User: The target is a 2Fe-2S ferredoxin-type domain-containing protein from Vibrio.

Target sequence: MTVELVVNNKTNMVTKGESISDKAHSIEGAEFSCLKGKCGRCLVEVINGELGHLSNSELEFLKLMGLATDGKYRLLCQGIAKSNAVVRKF

Starting nanobody: QVQLVESGGGLVQAGGSLRLSCAASGLTLSTNIVGWFRQAPGKEREFVAAINWSGNAIYADSVKGRFTISRDNSKNTQYLQMNSLKPEDTAVYYCAALIFDDDDGRYGYAYWGQGTQVTVSS

Expert: All structures and effects here are predicted, and none rests on measurement.

User: Numbering each chain sequentially, which way does predicted binding move with D to P at nanobody position 102?

Expert: Neither way. In CDR3, D102 only grazes the target's C34, and proline makes no lasting contact, so little seems to be lost.

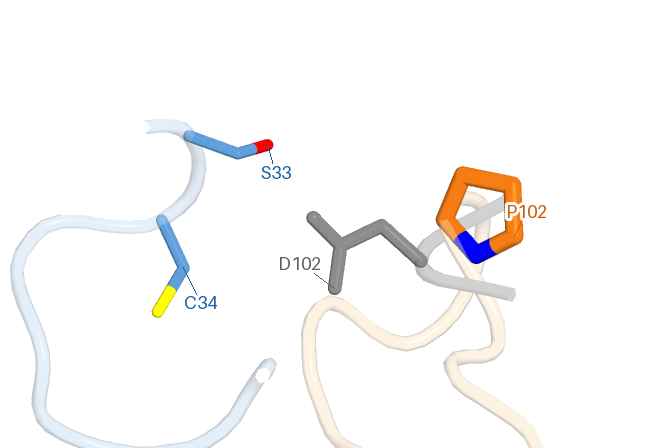
D to P at position 102 near target S33 and C34, with the old side chain gray, the new one orange and target residues blue. Here and below, any dashes link polar atoms that lie close in one sampled model; the text follows the consensus of the predictions, so the two can differ.

User: Is G to Y at position 108 a predicted improvement or regression?

Expert: A regression. G108 in CDR3 just brushes the target's L64, and the tyrosine variant cannot be placed reliably. The ring may lack room, or the loop may need glycine's flexibility.

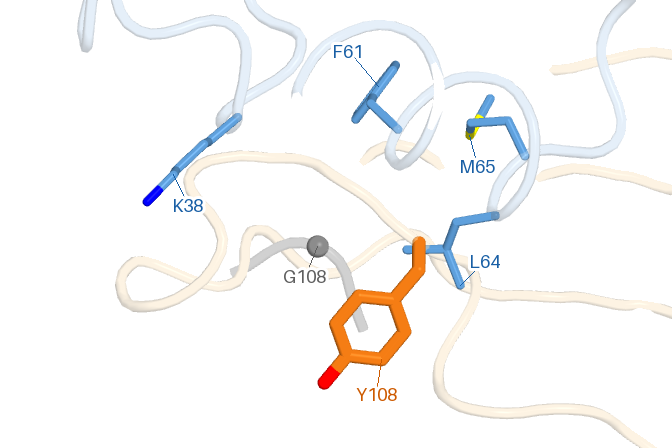
G to Y at position 108, laid onto the earlier pose, with target K38, F61, L64 and M65.

User: Does I to G at position 33 raise predicted binding?

Expert: No, it lowers it. I33 in CDR1 nestles against the target's F61, M65 and F90. With glycine the pose becomes uncertain, probably because that hydrophobic patch loses its partner.

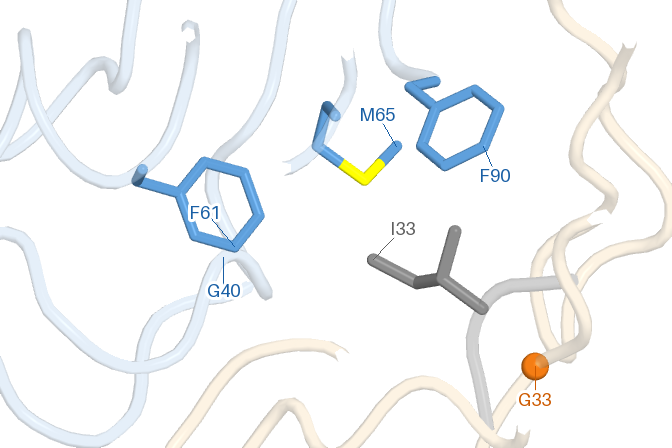
I to G at position 33, with target G40, F61, M65 and F90.

User: If we change L to Y at position 98, do we lose predicted affinity?

Expert: No, it is kept. L98 in CDR3 rests on the target's M65, whereas tyrosine meets F61 and hydrogen-bonds to the K38 backbone. The nanobody's F100 and D102 also gain contacts, but without net benefit, so leucine stays.

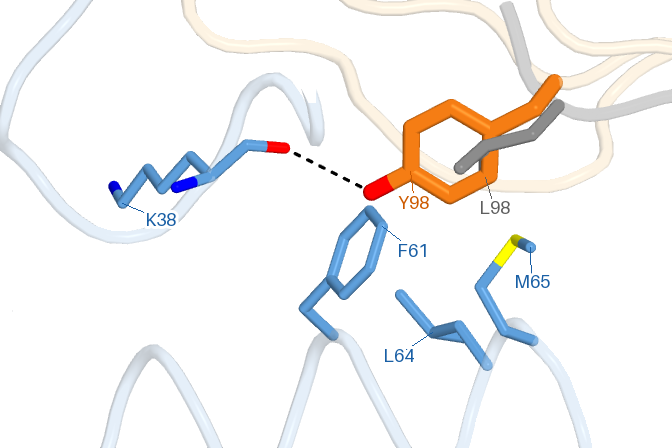
L to Y at position 98, with target K38, F61, L64 and M65.

User: Which way does modelled binding go with L to G at position 98?

Expert: Downward. Glycine has no side chain to reach the target's M65, and no dependable pose emerges. Since leucine and tyrosine both serve, this position appears to need bulk.

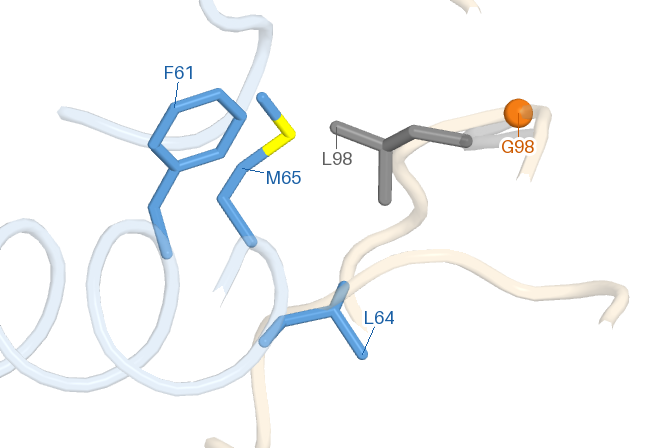
L to G at position 98, laid onto the earlier pose, with target F61, L64 and M65.

User: How does I to F at position 58 compare with the running best?

Expert: It is a predicted regression. I58 in CDR2 leans on the target's terminal F90, and phenylalanine leaves the docking uncertain. Both are hydrophobic, so the ring's size or shape may be responsible.

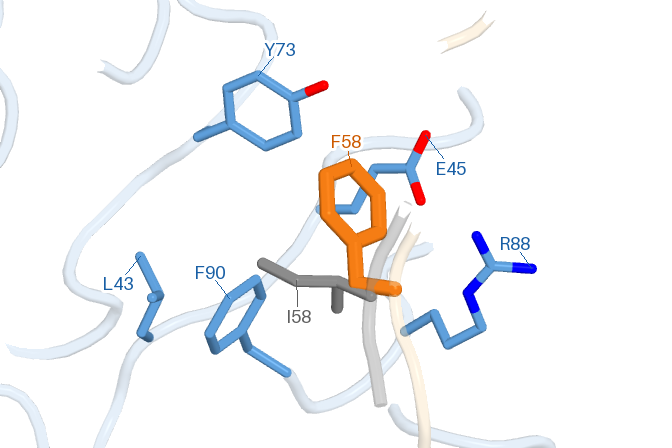
I to F at position 58, with target L43, E45, Y73, R88 and F90.

User: Is Y to L at position 107 expected to raise binding?

Expert: No, predicted binding is flat. Y107 in CDR3 lies against the target's K38 and hydrogen-bonds to it, while leucine touches E60 instead. The hydrogen bond looks dispensable.

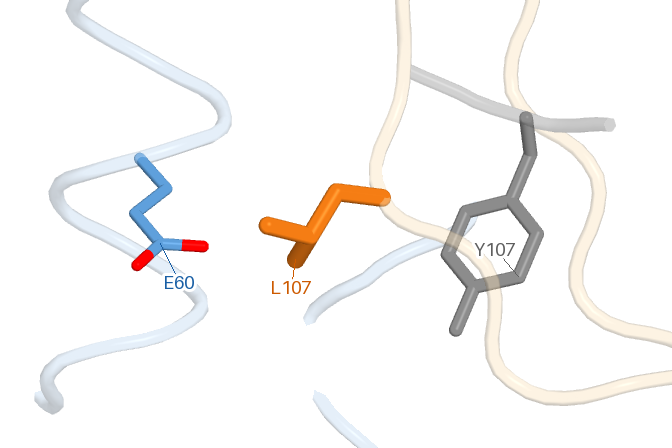
Y to L at position 107, with the old binder laid onto the new pose, beside target E60.

User: Does G to K at position 108 cost affinity?

Expert: Yes, predicted affinity falls sharply. Glycine's light touch on the target's L64 gives way to an unresolved pose. As with tyrosine, crowding is plausible, and the target's nearby K38 might also repel lysine.

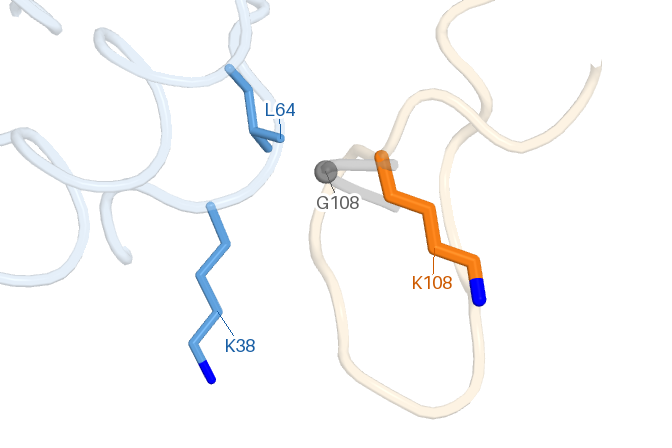
G to K at position 108, with target K38 and L64.

User: Where does Y to T at position 107 take predicted binding?

Expert: Upward, making this candidate the running best. Threonine gives up the contacts with the target's K38 and forms no stable replacement. Leucine also leaves K38 without benefit, so threonine's small, polar side chain may suit the loop itself.

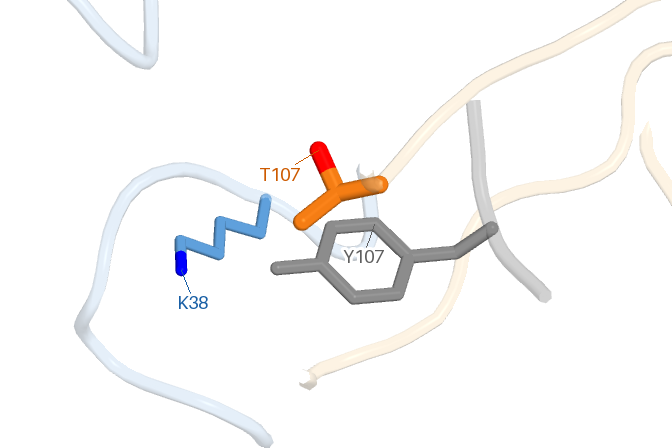
Y to T at position 107, with the old binder laid onto the new pose, beside target K38.

User: Is N to F at position 52 modelled as an improvement or a regression?

Expert: A regression. N52 in CDR2 touches the target's F90 and hydrogen-bonds to its backbone. Phenylalanine reaches L43, F61 and F90 but cannot make that bond. The pose shifts, parting the nanobody's I33 from F90 and its F47 from L67, and the new hydrophobic contacts apparently cannot compensate.

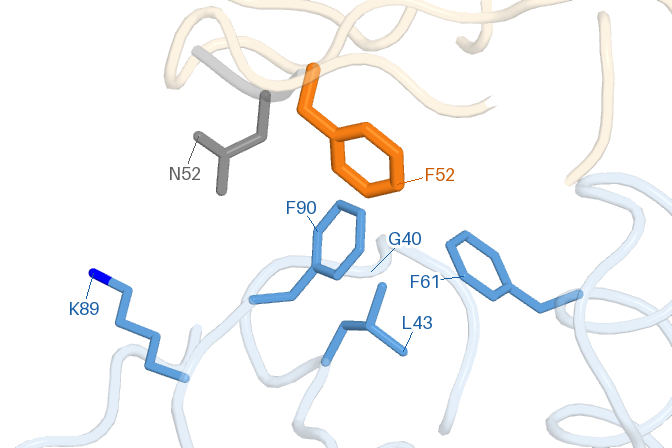
N to F at position 52, with target G40, L43, F61, K89 and F90.

User: Does F to Y at position 100 strengthen predicted binding?

Expert: No, it weakens it. In the running best, F100 in CDR3 contacts the target's C39 and helix residues F61, L64 and M65. Tyrosine leaves the helix and lies against C34, K38 and C39, perhaps because its hydroxyl is costly to bury among nonpolar groups.

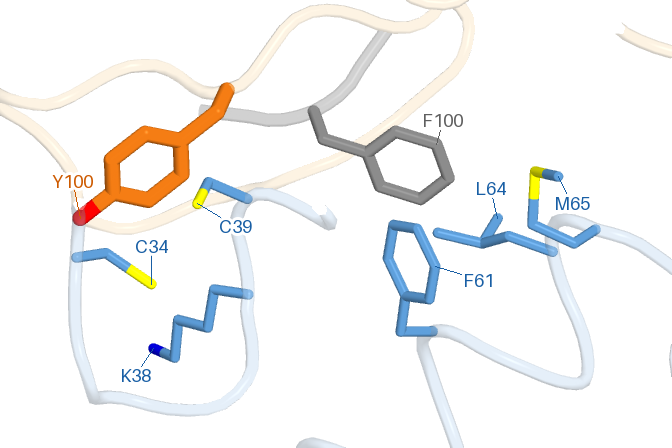
F to Y at position 100, with target C34, K38, C39, F61, L64 and M65.

User: With D to H at position 103, do we lose predicted affinity?

Expert: No, we gain it, and this change joins T107 in the running best. Neither residue at this CDR3 position holds a contact with the target, so contacts don't explain the gain. Removing a charge from an acidic stretch might help the loop.

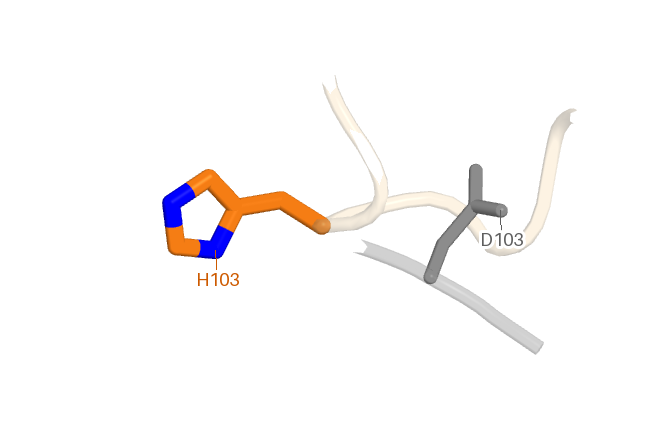
D to H at position 103, with the old binder laid onto the new pose and no target residue close enough to draw.

User: In which direction does I to T at position 33 move predicted binding?

Expert: Steeply downward. Isoleucine sits against the target's M65 and F90, whereas threonine only skims F90. The pose shifts, bringing the nanobody's D61 near the like-charged target E45. Together with the glycine result, this suggests a need for nonpolar bulk.

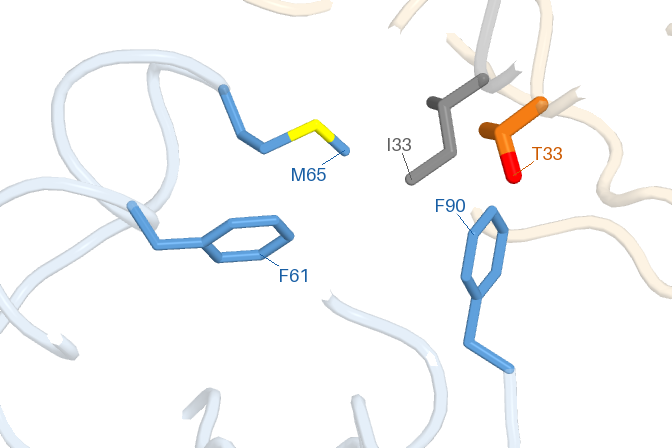
I to T at position 33, with target F61, M65 and F90.

User: Is T back to Y at position 107 better or worse than the running best?

Expert: It is predicted to be far worse. Tyrosine touches the target's K38 where threonine has no lasting contact, but the salt bridge from the nanobody's K64 to the target's E45 disappears. Threonine is thus favored with either residue at 103.

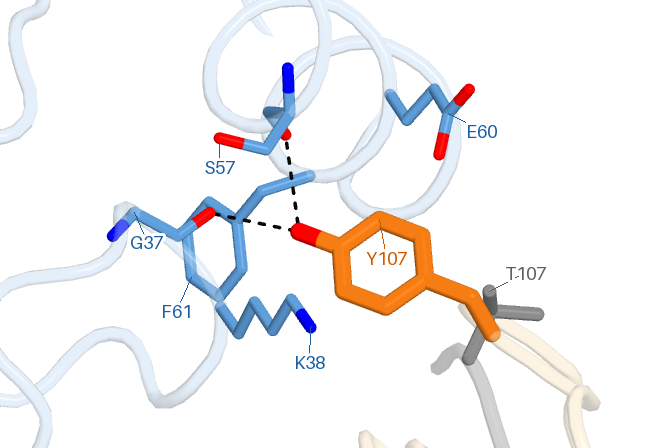
T to Y at position 107, with target G37, K38, S57, E60 and F61.

User: With H103 in place, does N to F at position 52 raise predicted binding?

Expert: No, it lowers it greatly. The ring meets the target's L43, M65 and F90, and the pose shifts again. The nanobody's N56 takes over hydrogen bonding to the F90 backbone, but its I33, F37 and F47 each lose a hydrophobic contact. Asparagine's compact fit probably matters alongside its bond.

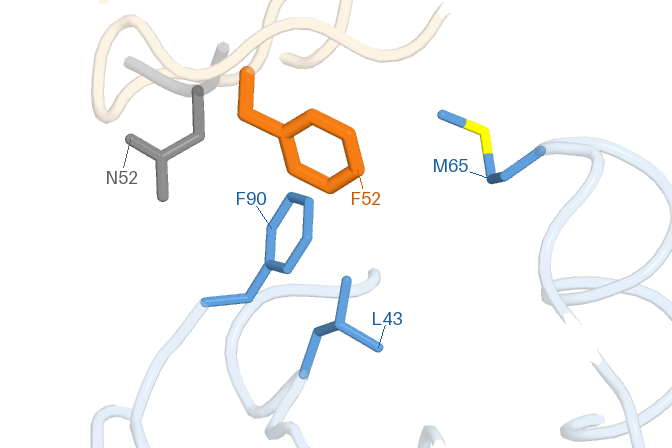
N to F at position 52, with target L43, M65 and F90.

User: On this same background, does F to Y at position 100 sacrifice affinity?

Expert: Yes, predicted affinity drops heavily. Tyrosine touches the target's K38 and C39 but abandons F61, L64 and M65. The nanobody's L98 picks up F61, which seems a poor substitute.

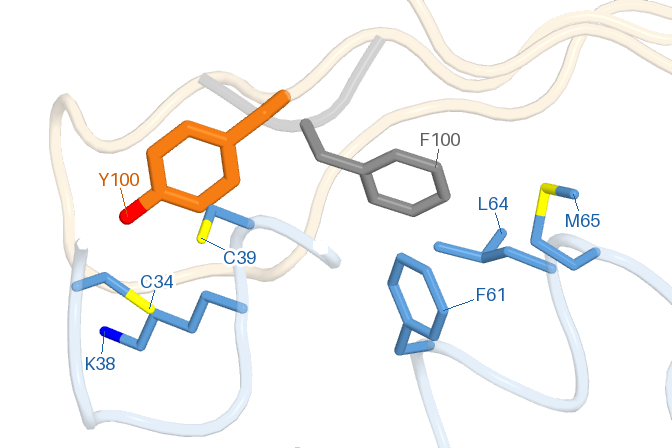
F to Y at position 100, with target C34, K38, C39, F61, L64 and M65.

User: Which way does V to T at nanobody position 34 send predicted binding?

Expert: Upward, so the running best now carries T34, H103 and T107. Neither valine nor the similarly shaped threonine steadily touches the target from this CDR1 position. Any effect is presumably indirect, perhaps through neighboring I33.

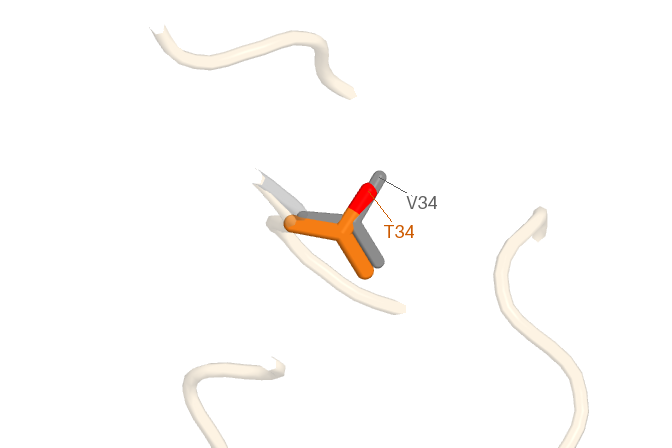
V to T at position 34, with no target residue close enough to draw.

User: With T34 present, is F to Y at position 100 an improvement or a regression?

Expert: A large predicted regression. Tyrosine again trades the target's helix for C34 and K38 while keeping C39. Despite some new contacts elsewhere, the nanobody's L98 loses M65 and its D61 loses a salt bridge to the target's K72.

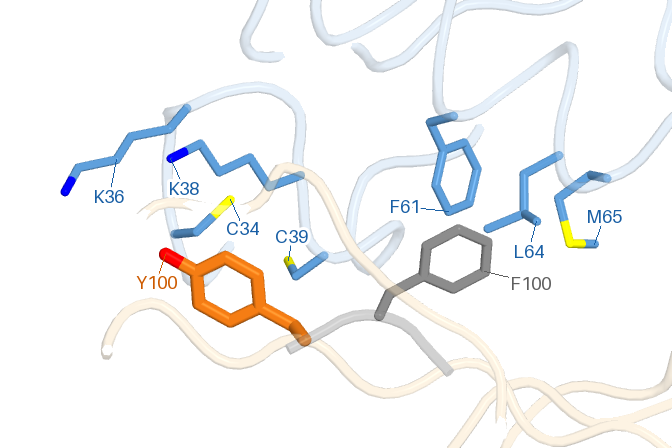
F to Y at position 100, with target C34, K36, K38, C39, F61, L64 and M65.

User: Which design is best overall?

Expert: The one combining V to T at position 34, D to H at position 103 and Y to T at position 107. It is predicted to bind far better than the start, with moderate confidence in the interface.

Final nanobody: QVQLVESGGGLVQAGGSLRLSCAASGLTLSTNITGWFRQAPGKEREFVAAINWSGNAIYADSVKGRFTISRDNSKNTQYLQMNSLKPEDTAVYYCAALIFDDHDGRTGYAYWGQGTQVTVSS

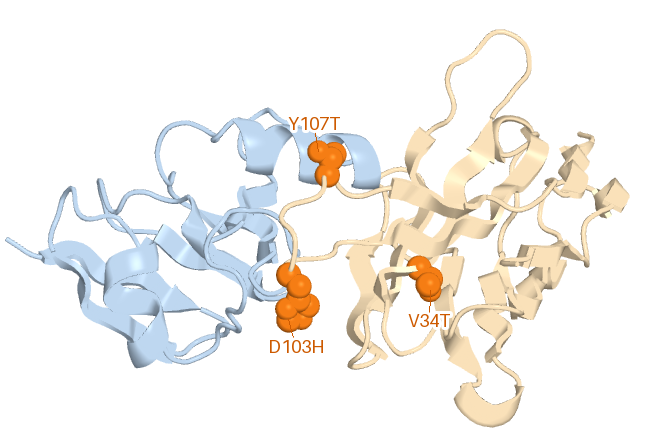
The final complex, with the target pale blue, the nanobody pale orange and the changed side chains as orange spheres.

User: What does this target want from a binder?

Expert: The predictions favor hydrophobic cover for the target's helix around M65 and its terminal F90. On the nanobody, that means isoleucine at 33 and 58, phenylalanine at 100 and a bulky residue such as leucine at 98, supported by framework F37 and F47. They also favor a compact N52 bonding to the target's F90 backbone, and the final model pairs the nanobody's D61 with the target's K72. Threonine at 34 and 107 and histidine at 103 help without steady contact.

The predictions argue against glycine at 33 or 98, threonine at 33, phenylalanine at 52 or 58, tyrosine at 100 or 107, and large side chains replacing G108.